# Fitting a helical minibinder to the surface of RidA

The site on the enamine deaminase RidA posed a problem of mixed chemistry. A helix presented methionine and small alanines beside charged arginines, while the neighboring loops offered exposed backbone, prolines and a leucine. A binder had to cover the nonpolar patches while compensating the polar groups for any water it displaced. All structures and outcomes here came from computation, so they are plausible predictions that no experiment has checked.

Target sequence: MRPDSATTLRPATGASKLRFINPPGLYDPRANGYTHVVVAPAQSRTVFVAGQGGENAAGQLVPDFGEQLRQAFTNLRMALAGAGASVHDVAKLTVLVVDHTEQRLALFSQAARSLWPDGAAPACTLIPVPRLALDGMLIEIEATAVVPA

Starting binder, 74 residues in three helices: SRRERQDETAARLASNFEPMVSLFRRARREGFAGDPDRMLSEIADTLAFYVKEGKITLEQARALLDRHRARLAQ

A model of the two together, with the target as the first chain:
């Protein structure tokens, strides 16, 4: 068995309090970067993260969907960090996409798998929408996270 | 070249992690009960993905992880 670089970099298993459940009888969603069911512990604090668009720090939206997606996740990670949370605390995502296509679904799924590669991705709903709050905004990612109380 | 692309990717990851870790550390100073091991795990998972895809080297990933481990231990 060849050494797995993911294994050598990963710290000791974290103390995630979320339970990630893919019930038997539902298709396996892991290749698509999400989990069917996420259960929060009874003693927890809920963190509501406003939808994050693809604006950079200067507030600019580049026209490329892939770049906006990358920036939206960067912004989400910063918002979570601002509340002392990490992506591993996210229970649910809601993703809003302008001009949705299955190519954009695949780009989203790949980005999600880069953040949650061990099958502990949040539950997720992706919603195609006619437009978002700003001209040129192509994606918005809202998260609900759960941290210990 | 492959090495130049890897260097560019490592630099972009570093620039993304820097403000994220700074915000996390500020939140902890303000009394939020953040777990630095979970933040480090988030960073490690991203780095491991990029190594597996050949987008950065293992040495680049280790250097970034070690830098932020030290910051999160403070």
């Amino acid at each position: 068995m060849r050494p797995d670089s993911a294994t050598t970099l990963r710290p000791a298993t974290g103390a995630s309090k979320l339970r990630f459940i893919n019930p038997p009888g539902l298709y396996d969603p892991r290749a698509n970067g999400y989990t069917h069911v996420v259960v929060a512990p009874a003693q927890s604090r809920t963190v509501f993260v406003a939808g994050q668009g693809g604006e950079n720090a200067a507030g600019q939206l580049v026209p490329d969907f892939g770049e906006q997606l990358r920036q939206a996740f960067t912004n989400l990670r910063m918002a979570l960090a601002g509340a002392g949370a990490s992506v591993h605390d996210v229970a649910k995502l809601t993703v809003l996409v302008v001009d949705h296509t299955e190519q954009r679904l695949a780009l989203f799924s790949q980005a999600a798998r880069s953040l949650w590669p061990d099958g502990a991705a949040p539950a997720c709903t992706l919603i195609p929408v006619p437009r978002l709050a700003l001209d040129g905004m192509l994606i918005e990612i809202e998260a609900t996270a759960v941290v210990p109380a | 070249s492959r090495r130049e692309r890897q260097d560019e990717t490592a630099a972009r990851l570093a620039s993304n992690f820097e403000p994220m870790v700074s915000l996390f550390r500020r939140a902890r100073r303000e009394g939020f009960a953040g777990d630095p091991d979970r933040m480090l795990s988030e960073i490690a998972d991203t780095l491991a993905f990029y190594v597996k895809e050949g987008k950065i080297t293992l040495e680049q990933a280790r250097a970034l992880l070690d830098r932020h481990r030290a910051r999160l231990a403070q």

At the start, the binder's first helix lay along the target from Arg70 to Gly84. Its second helix crossed target Arg77, His88 and Asp89, and its third covered Leu9 in the target's N-terminal loop. Each trial was built on the running best, initially this starting design.

## The first and second helices

Trial 1 put histidine in place of Asn16 and methionine in place of Ala48, and the binder was predicted to bind more tightly than the starting design. Met48 kept the alanine's contact with target Ala6 and also reached target Leu9, a natural partner for a long nonpolar side chain. His16 gave up the asparagine's packing on target Thr74 and only grazed Arg70. Elsewhere, binder Asp37 gained a hydrogen bond to target Thr13, while the third helix lost some contact with Leu9. Neither substitution could be credited alone, and both were carried forward.

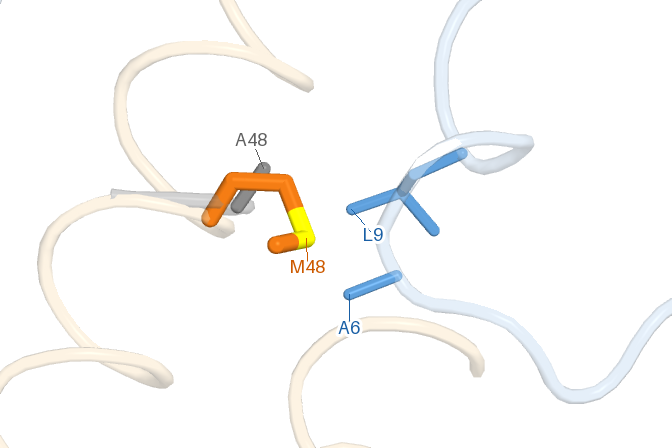
Methionine in place of Ala48 beside target Ala6 and Leu9, with the old side chain gray, the new one orange and target residues blue. These views use one predicted model apiece and draw its polar contacts as dashes; a bond that most other predictions lack is treated as absent in the text.

Trial 2 introduced leucine in place of Met20, tyrosine in place of Phe24 and isoleucine in place of Leu47, and the variant lost predicted affinity. Leu20 still lay against target Arg77 and added Met78, Tyr24 stayed on target Gly84, and Ile47 lost a marginal contact with target Leu9. However, binder Pro19 and Ala27 came away from target Met78 and Ala83, respectively. These conservative changes may together have disturbed the seating of the first helix.

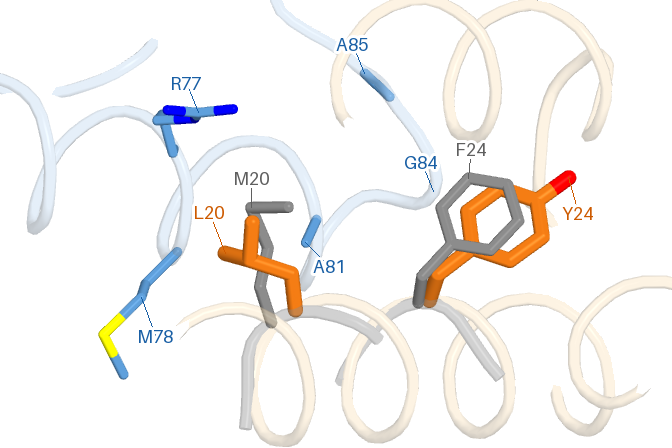
Leucine in place of Met20 and tyrosine in place of Phe24, near target Arg77, Met78 and Gly84.

With aspartate in place of Glu42 and leucine in place of Ala44, trial 3 underperformed the running best in the model. Glu42 had made a salt bridge with target Arg77 and a hydrogen bond to the backbone of target Val87. Aspartate, one methylene shorter, kept the bridge but lost the Val87 bond, which suggested that reach mattered as well as charge. Leu44 met target Leu9 and Arg10, just as alanine had.

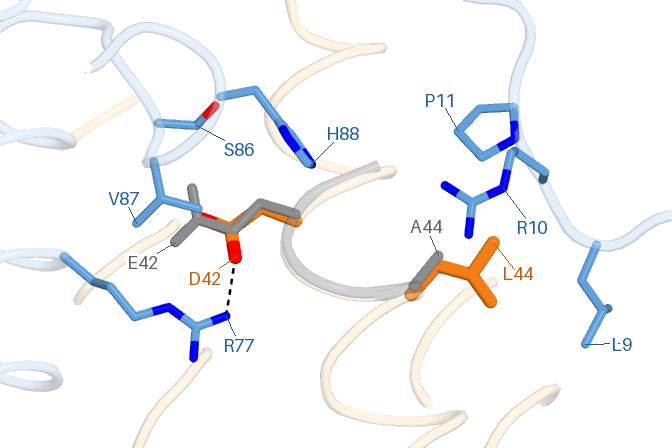
Aspartate in place of Glu42 and leucine in place of Ala44, with target Leu9, Arg10, Arg77 and Val87.

## The binder's loop and the start of the second helix

Trial 4 put isoleucine in place of Asp35 and valine in place of Leu65, and predicted binding was far looser than for the running best. Asp35 had only brushed target Gly84, while Leu65 had rested on target Leu9. The variant could not be placed reliably, so there were no new contacts to explain the size of the loss.

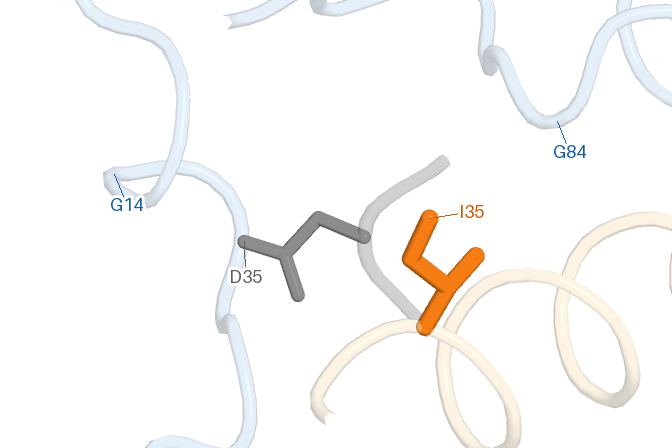
Isoleucine in place of Asp35, near target Gly14 and Gly84.

Trial 5 combined tryptophan in place of Phe32, glutamate in place of Arg38 and asparagine in place of Met39, and predicted affinity fell steeply. Arg38 had formed a salt bridge with target Asp89 and a hydrogen bond to the backbone of target Ala15. Phe32 had covered target Ala83, and Met39 target Ala81 and Ser86. No dependable binding arrangement emerged. Charge reversal beside Asp89 was a plausible cause, though the bulkier ring and the missing methionine could also have contributed.

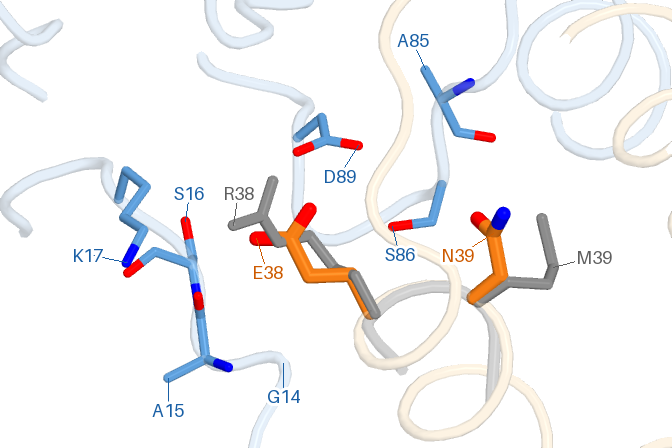
Glutamate in place of Arg38 and asparagine in place of Met39, laid onto the earlier design's pose near target Ala15, Ser86 and Asp89.

In trial 6, methionine in place of Leu23 and glutamate in place of Arg38 gave a binder computed to perform far below the running best. Leu23 had packed against target Met78 and Ala81, and the variant's position was again uncertain. Since methionine preserved the nonpolar character there, suspicion fell more on glutamate, which would repel target Asp89 and could not donate arginine's hydrogen bond.

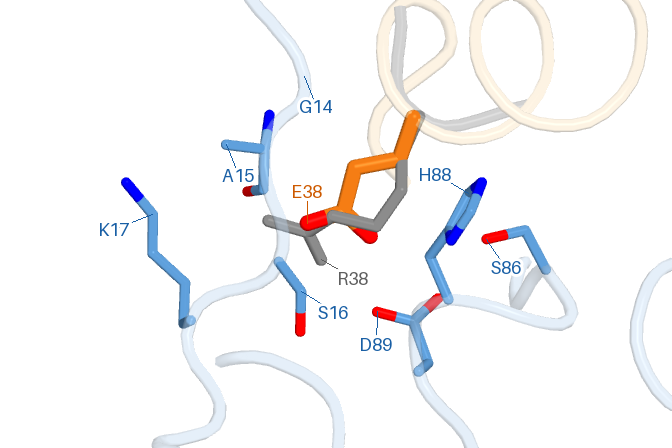
Glutamate in place of Arg38, overlaid on the earlier design's pose beside target Ala15, His88 and Asp89.

## Along the second helix

Trial 7 put alanine in place of Ser41 and arginine in place of Met48, and predicted binding was about on par with the running best. Ser41 had made only glancing contacts, and Ala41 still grazed target His88. Arg48 found no steady partner, giving up target Ala6 and Leu9, and binder Asp37 left target Pro11 and Thr13. Those contacts therefore appeared dispensable in this variant, which was not carried forward.

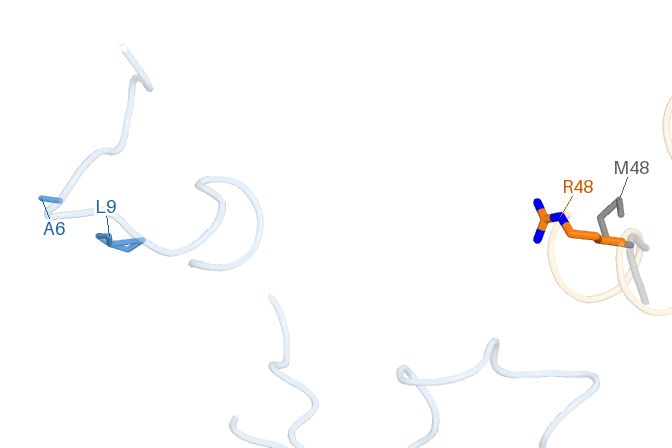
Arginine in place of Met48, with target Ala6 and Leu9.

Trial 8 brought tryptophan in place of Met20, isoleucine in place of Asp37 and tyrosine in place of Arg38, and the variant lost much of its predicted affinity. It had no trustworthy placement on the target. Isoleucine could not reproduce the aspartate's hydrogen bond to target Thr13, nor tyrosine the salt bridge to target Asp89, and tryptophan may have crowded target Arg77 where methionine had fitted.

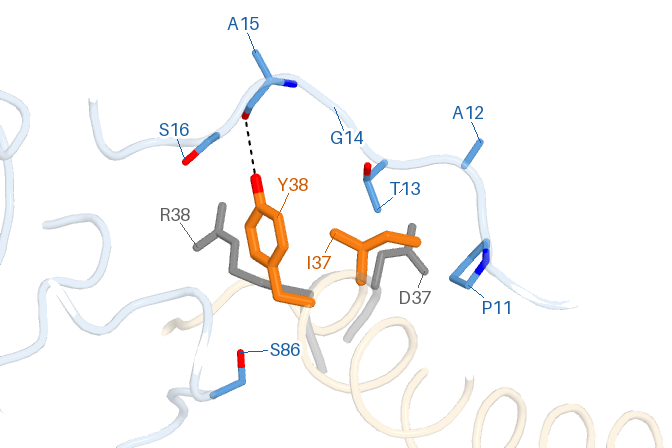
Tyrosine in place of Arg38 and isoleucine in place of Asp37, along target Pro11 to Ser16.

With leucine in place of Phe32 and asparagine in place of Asp45, trial 9 was predicted to outperform the running best. Leu32 stayed on target Ala83, and its backbone gained a hydrogen bond to target Arg45. Binder Asn45 lost the aspartate's salt bridge to target Arg10 but kept the hydrogen bond to target His88 and the packing on Pro117. Binder Ser41 now bonded to His88 too. Exposed salt bridges often contribute little, so the new hydrogen bonds may have outweighed that loss. Both substitutions entered the running best, their separate effects unknown.

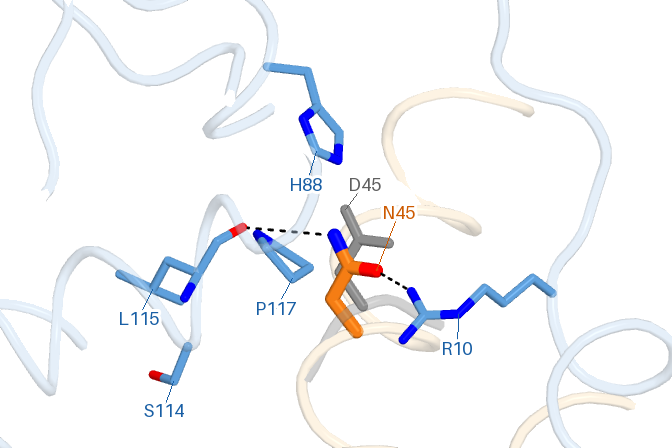
Asparagine in place of Asp45, among target Arg10, His88 and Pro117.

Trial 10 put alanine in place of Met48 and lysine in place of Glu53, and modelled binding was looser than for the running best. Ala48 only skimmed target Ala6 and Leu9, where methionine had packed, and neither residue at position 53 had a steady target contact. Lost packing was a possible cause, but trial 7 had shed the same contacts without evident cost.

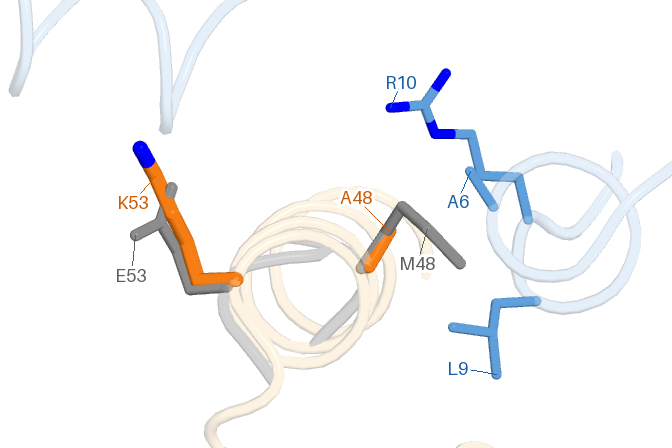
Alanine in place of Met48 and lysine in place of Glu53, with target Ala6, Leu9 and Arg10.

## The target helix and its neighboring loops

Trial 11 introduced isoleucine in place of Leu23, glycine in place of Ala27 and glutamine in place of Arg62, and computed affinity dropped sharply. Ile23 retained target Met78 and Ala81, and position 62 remained marginal beside target Thr8 and Leu9. Gly27 lost contact with target Ala83, and a backbone hydrogen bond between binder Phe24 and target Ala81 disappeared. Glycine and β-branched isoleucine both favor helices less than the residues they replaced, so the first helix may have been weakened.

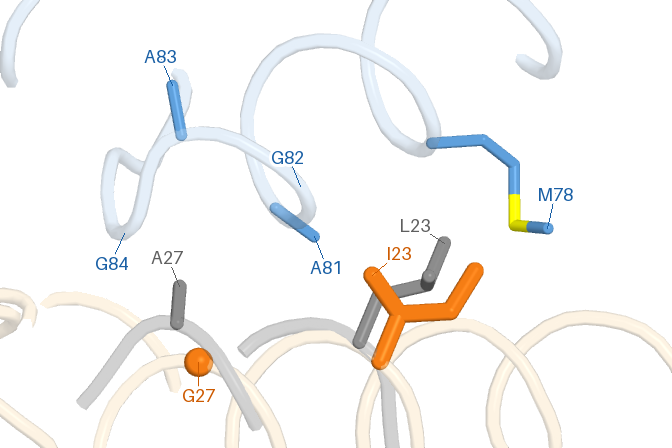
Isoleucine in place of Leu23 and glycine in place of Ala27, facing target Met78, Ala81 and Ala83.

With methionine in place of Arg38 and aspartate in place of Glu42, trial 12 was predicted to underperform the running best. Met38 still packed against target Gly14 and His88 but had no charge to offer Asp89. Asp42 again kept the salt bridge to target Arg77 and lost the hydrogen bond to Val87. Methionine may have stood in for arginine's aliphatic stem, helping to preserve a defined complex.

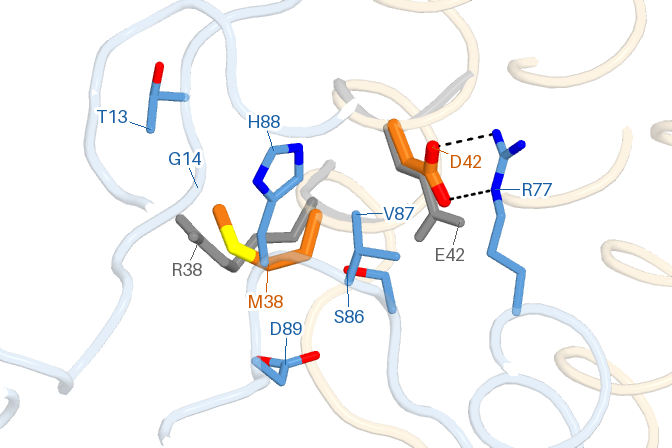
Methionine in place of Arg38 and aspartate in place of Glu42, with target Arg77, Val87, His88 and Asp89.

Trial 13 put asparagine in place of Arg38 and aspartate in place of Ile43, and binding was expected to be far looser than for the running best. The model found no convincing arrangement. Short, neutral asparagine could not replace the salt bridge to target Asp89. Ile43 had scarcely touched target Arg77, so a charge there may have acted mainly by upsetting the binder's own packing.

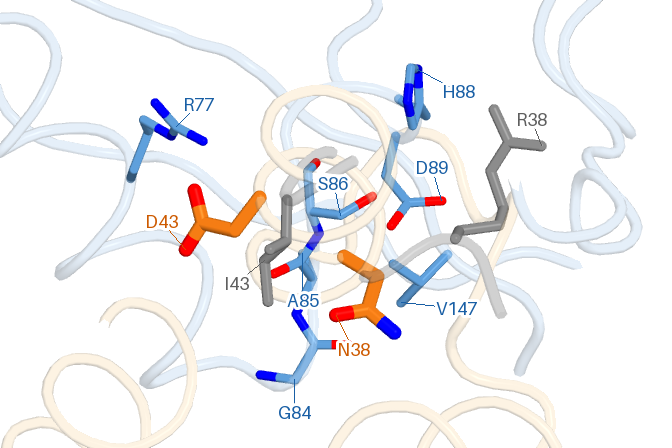
Asparagine in place of Arg38 and aspartate in place of Ile43, laid onto the earlier design's pose near target Arg77, His88 and Asp89.

Trial 14 combined glutamine in place of Pro19, alanine in place of Met48 and lysine in place of Glu53, and the variant gained predicted affinity. Gln19 lay on target Met78 as proline had, and binder His16 now joined it. Ala48 only grazed target Leu9, and Lys53 target Gln110. This variant differed from that of trial 10 only at position 19, so glutamine accounted for the reversal. Proline lacks the amide hydrogen used in helical bonding, and replacing it probably let the first helix settle better. All three substitutions were carried forward.

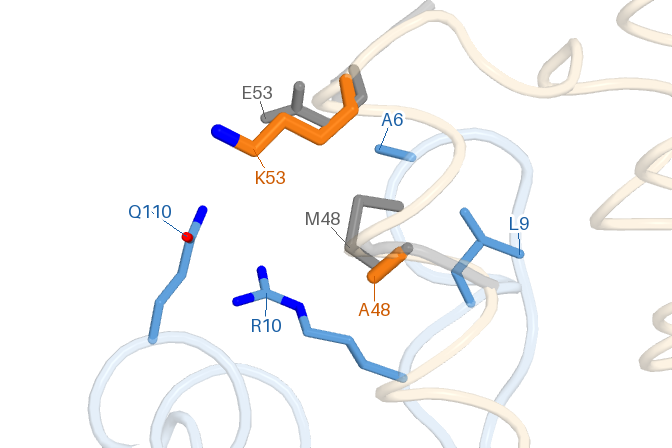
Alanine in place of Met48 and lysine in place of Glu53, with target Ala6, Leu9 and Gln110.

## The rim and the third helix

With arginine in place of Glu8 and glutamine in place of His68, trial 15 performed much like the running best in the model. Neither position had a steady target contact before or after, which probably explained why even a charge reversal mattered so little. The substitutions were not kept.

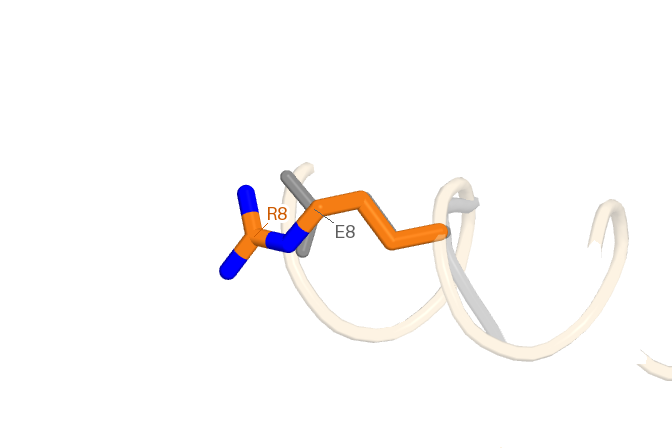
Arginine in place of binder Glu8, with no target residue near enough to be drawn.

Trial 16 put leucine in place of Phe24 and methionine in place of Leu65, and predicted binding was looser than for the running best. Leu24 remained on target Gly84, but Met65 left target Leu9 and only brushed Thr8. Binder Ala27, Met39 and Leu40 also lost packing on target Ala83, Ser86 and Pro11, respectively. New contacts elsewhere apparently did not make up for the poorer fit.

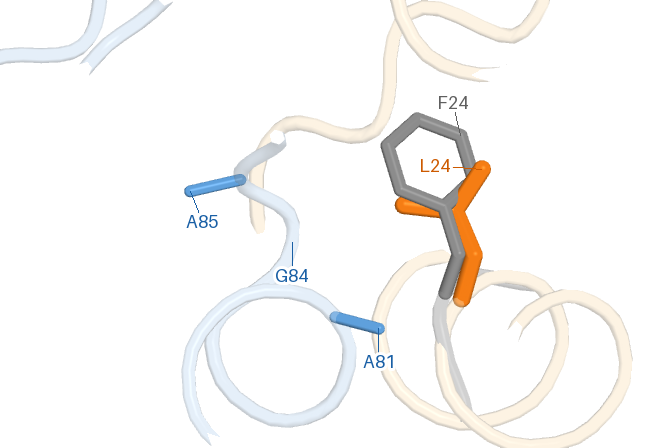
Leucine in place of Phe24, beside target Ala81, Gly84 and Ala85.

## The whole interface

The best design overall came from trial 14, with a confidently modelled interface and a predicted performance far above the start. It differed from the starting binder by His16, Gln19, Leu32, Asn45 and Lys53, position 48 having returned to alanine.

Final sequence: SRRERQDETAARLASHFEQMVSLFRRARREGLAGDPDRMLSEIANTLAFYVKKGKITLEQARALLDRHRARLAQ

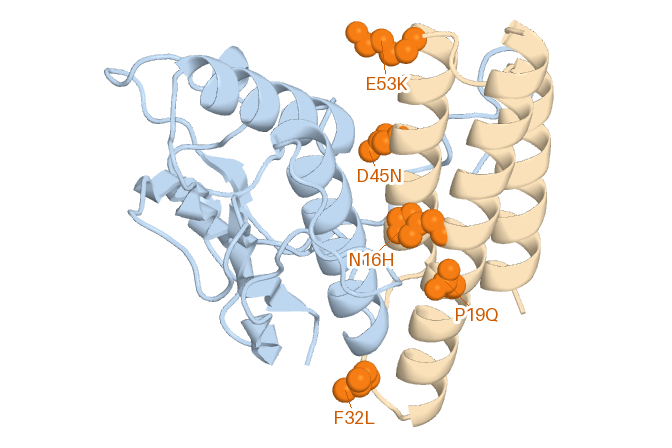
The final complex, with the target pale blue, the binder pale orange and the side chains that differ from the start as orange spheres.

The predictions favored long, charged side chains on the binder's second helix: arginine at 38 for target Asp89 and nearby backbone, and glutamate at 42 to span target Arg77 and Val87. Every variant that replaced either fared worse, although neither was changed alone. Small polar residues supported them, with binder Ser41 bonding to target His88 and Thr46 to target Arg77, while a neutral asparagine sufficed at 45 against target Pro117.

Around this polar center, the predictions favored close nonpolar packing: binder Leu23 on target Met78 and Ala81, Met39 on target Ala81, Ala27 and Leu32 on target Ala83, Phe24 on target Gly84, and Leu65 on target Leu9. The best isolated preference was for glutamine over proline at binder position 19, whereas position 48 showed no consistent requirement. The choices to avoid, judging mostly from combined substitutions, were an acid facing target Asp89, a shortened side chain at 42, a charge at 43, and proline or glycine where the first helix met the target.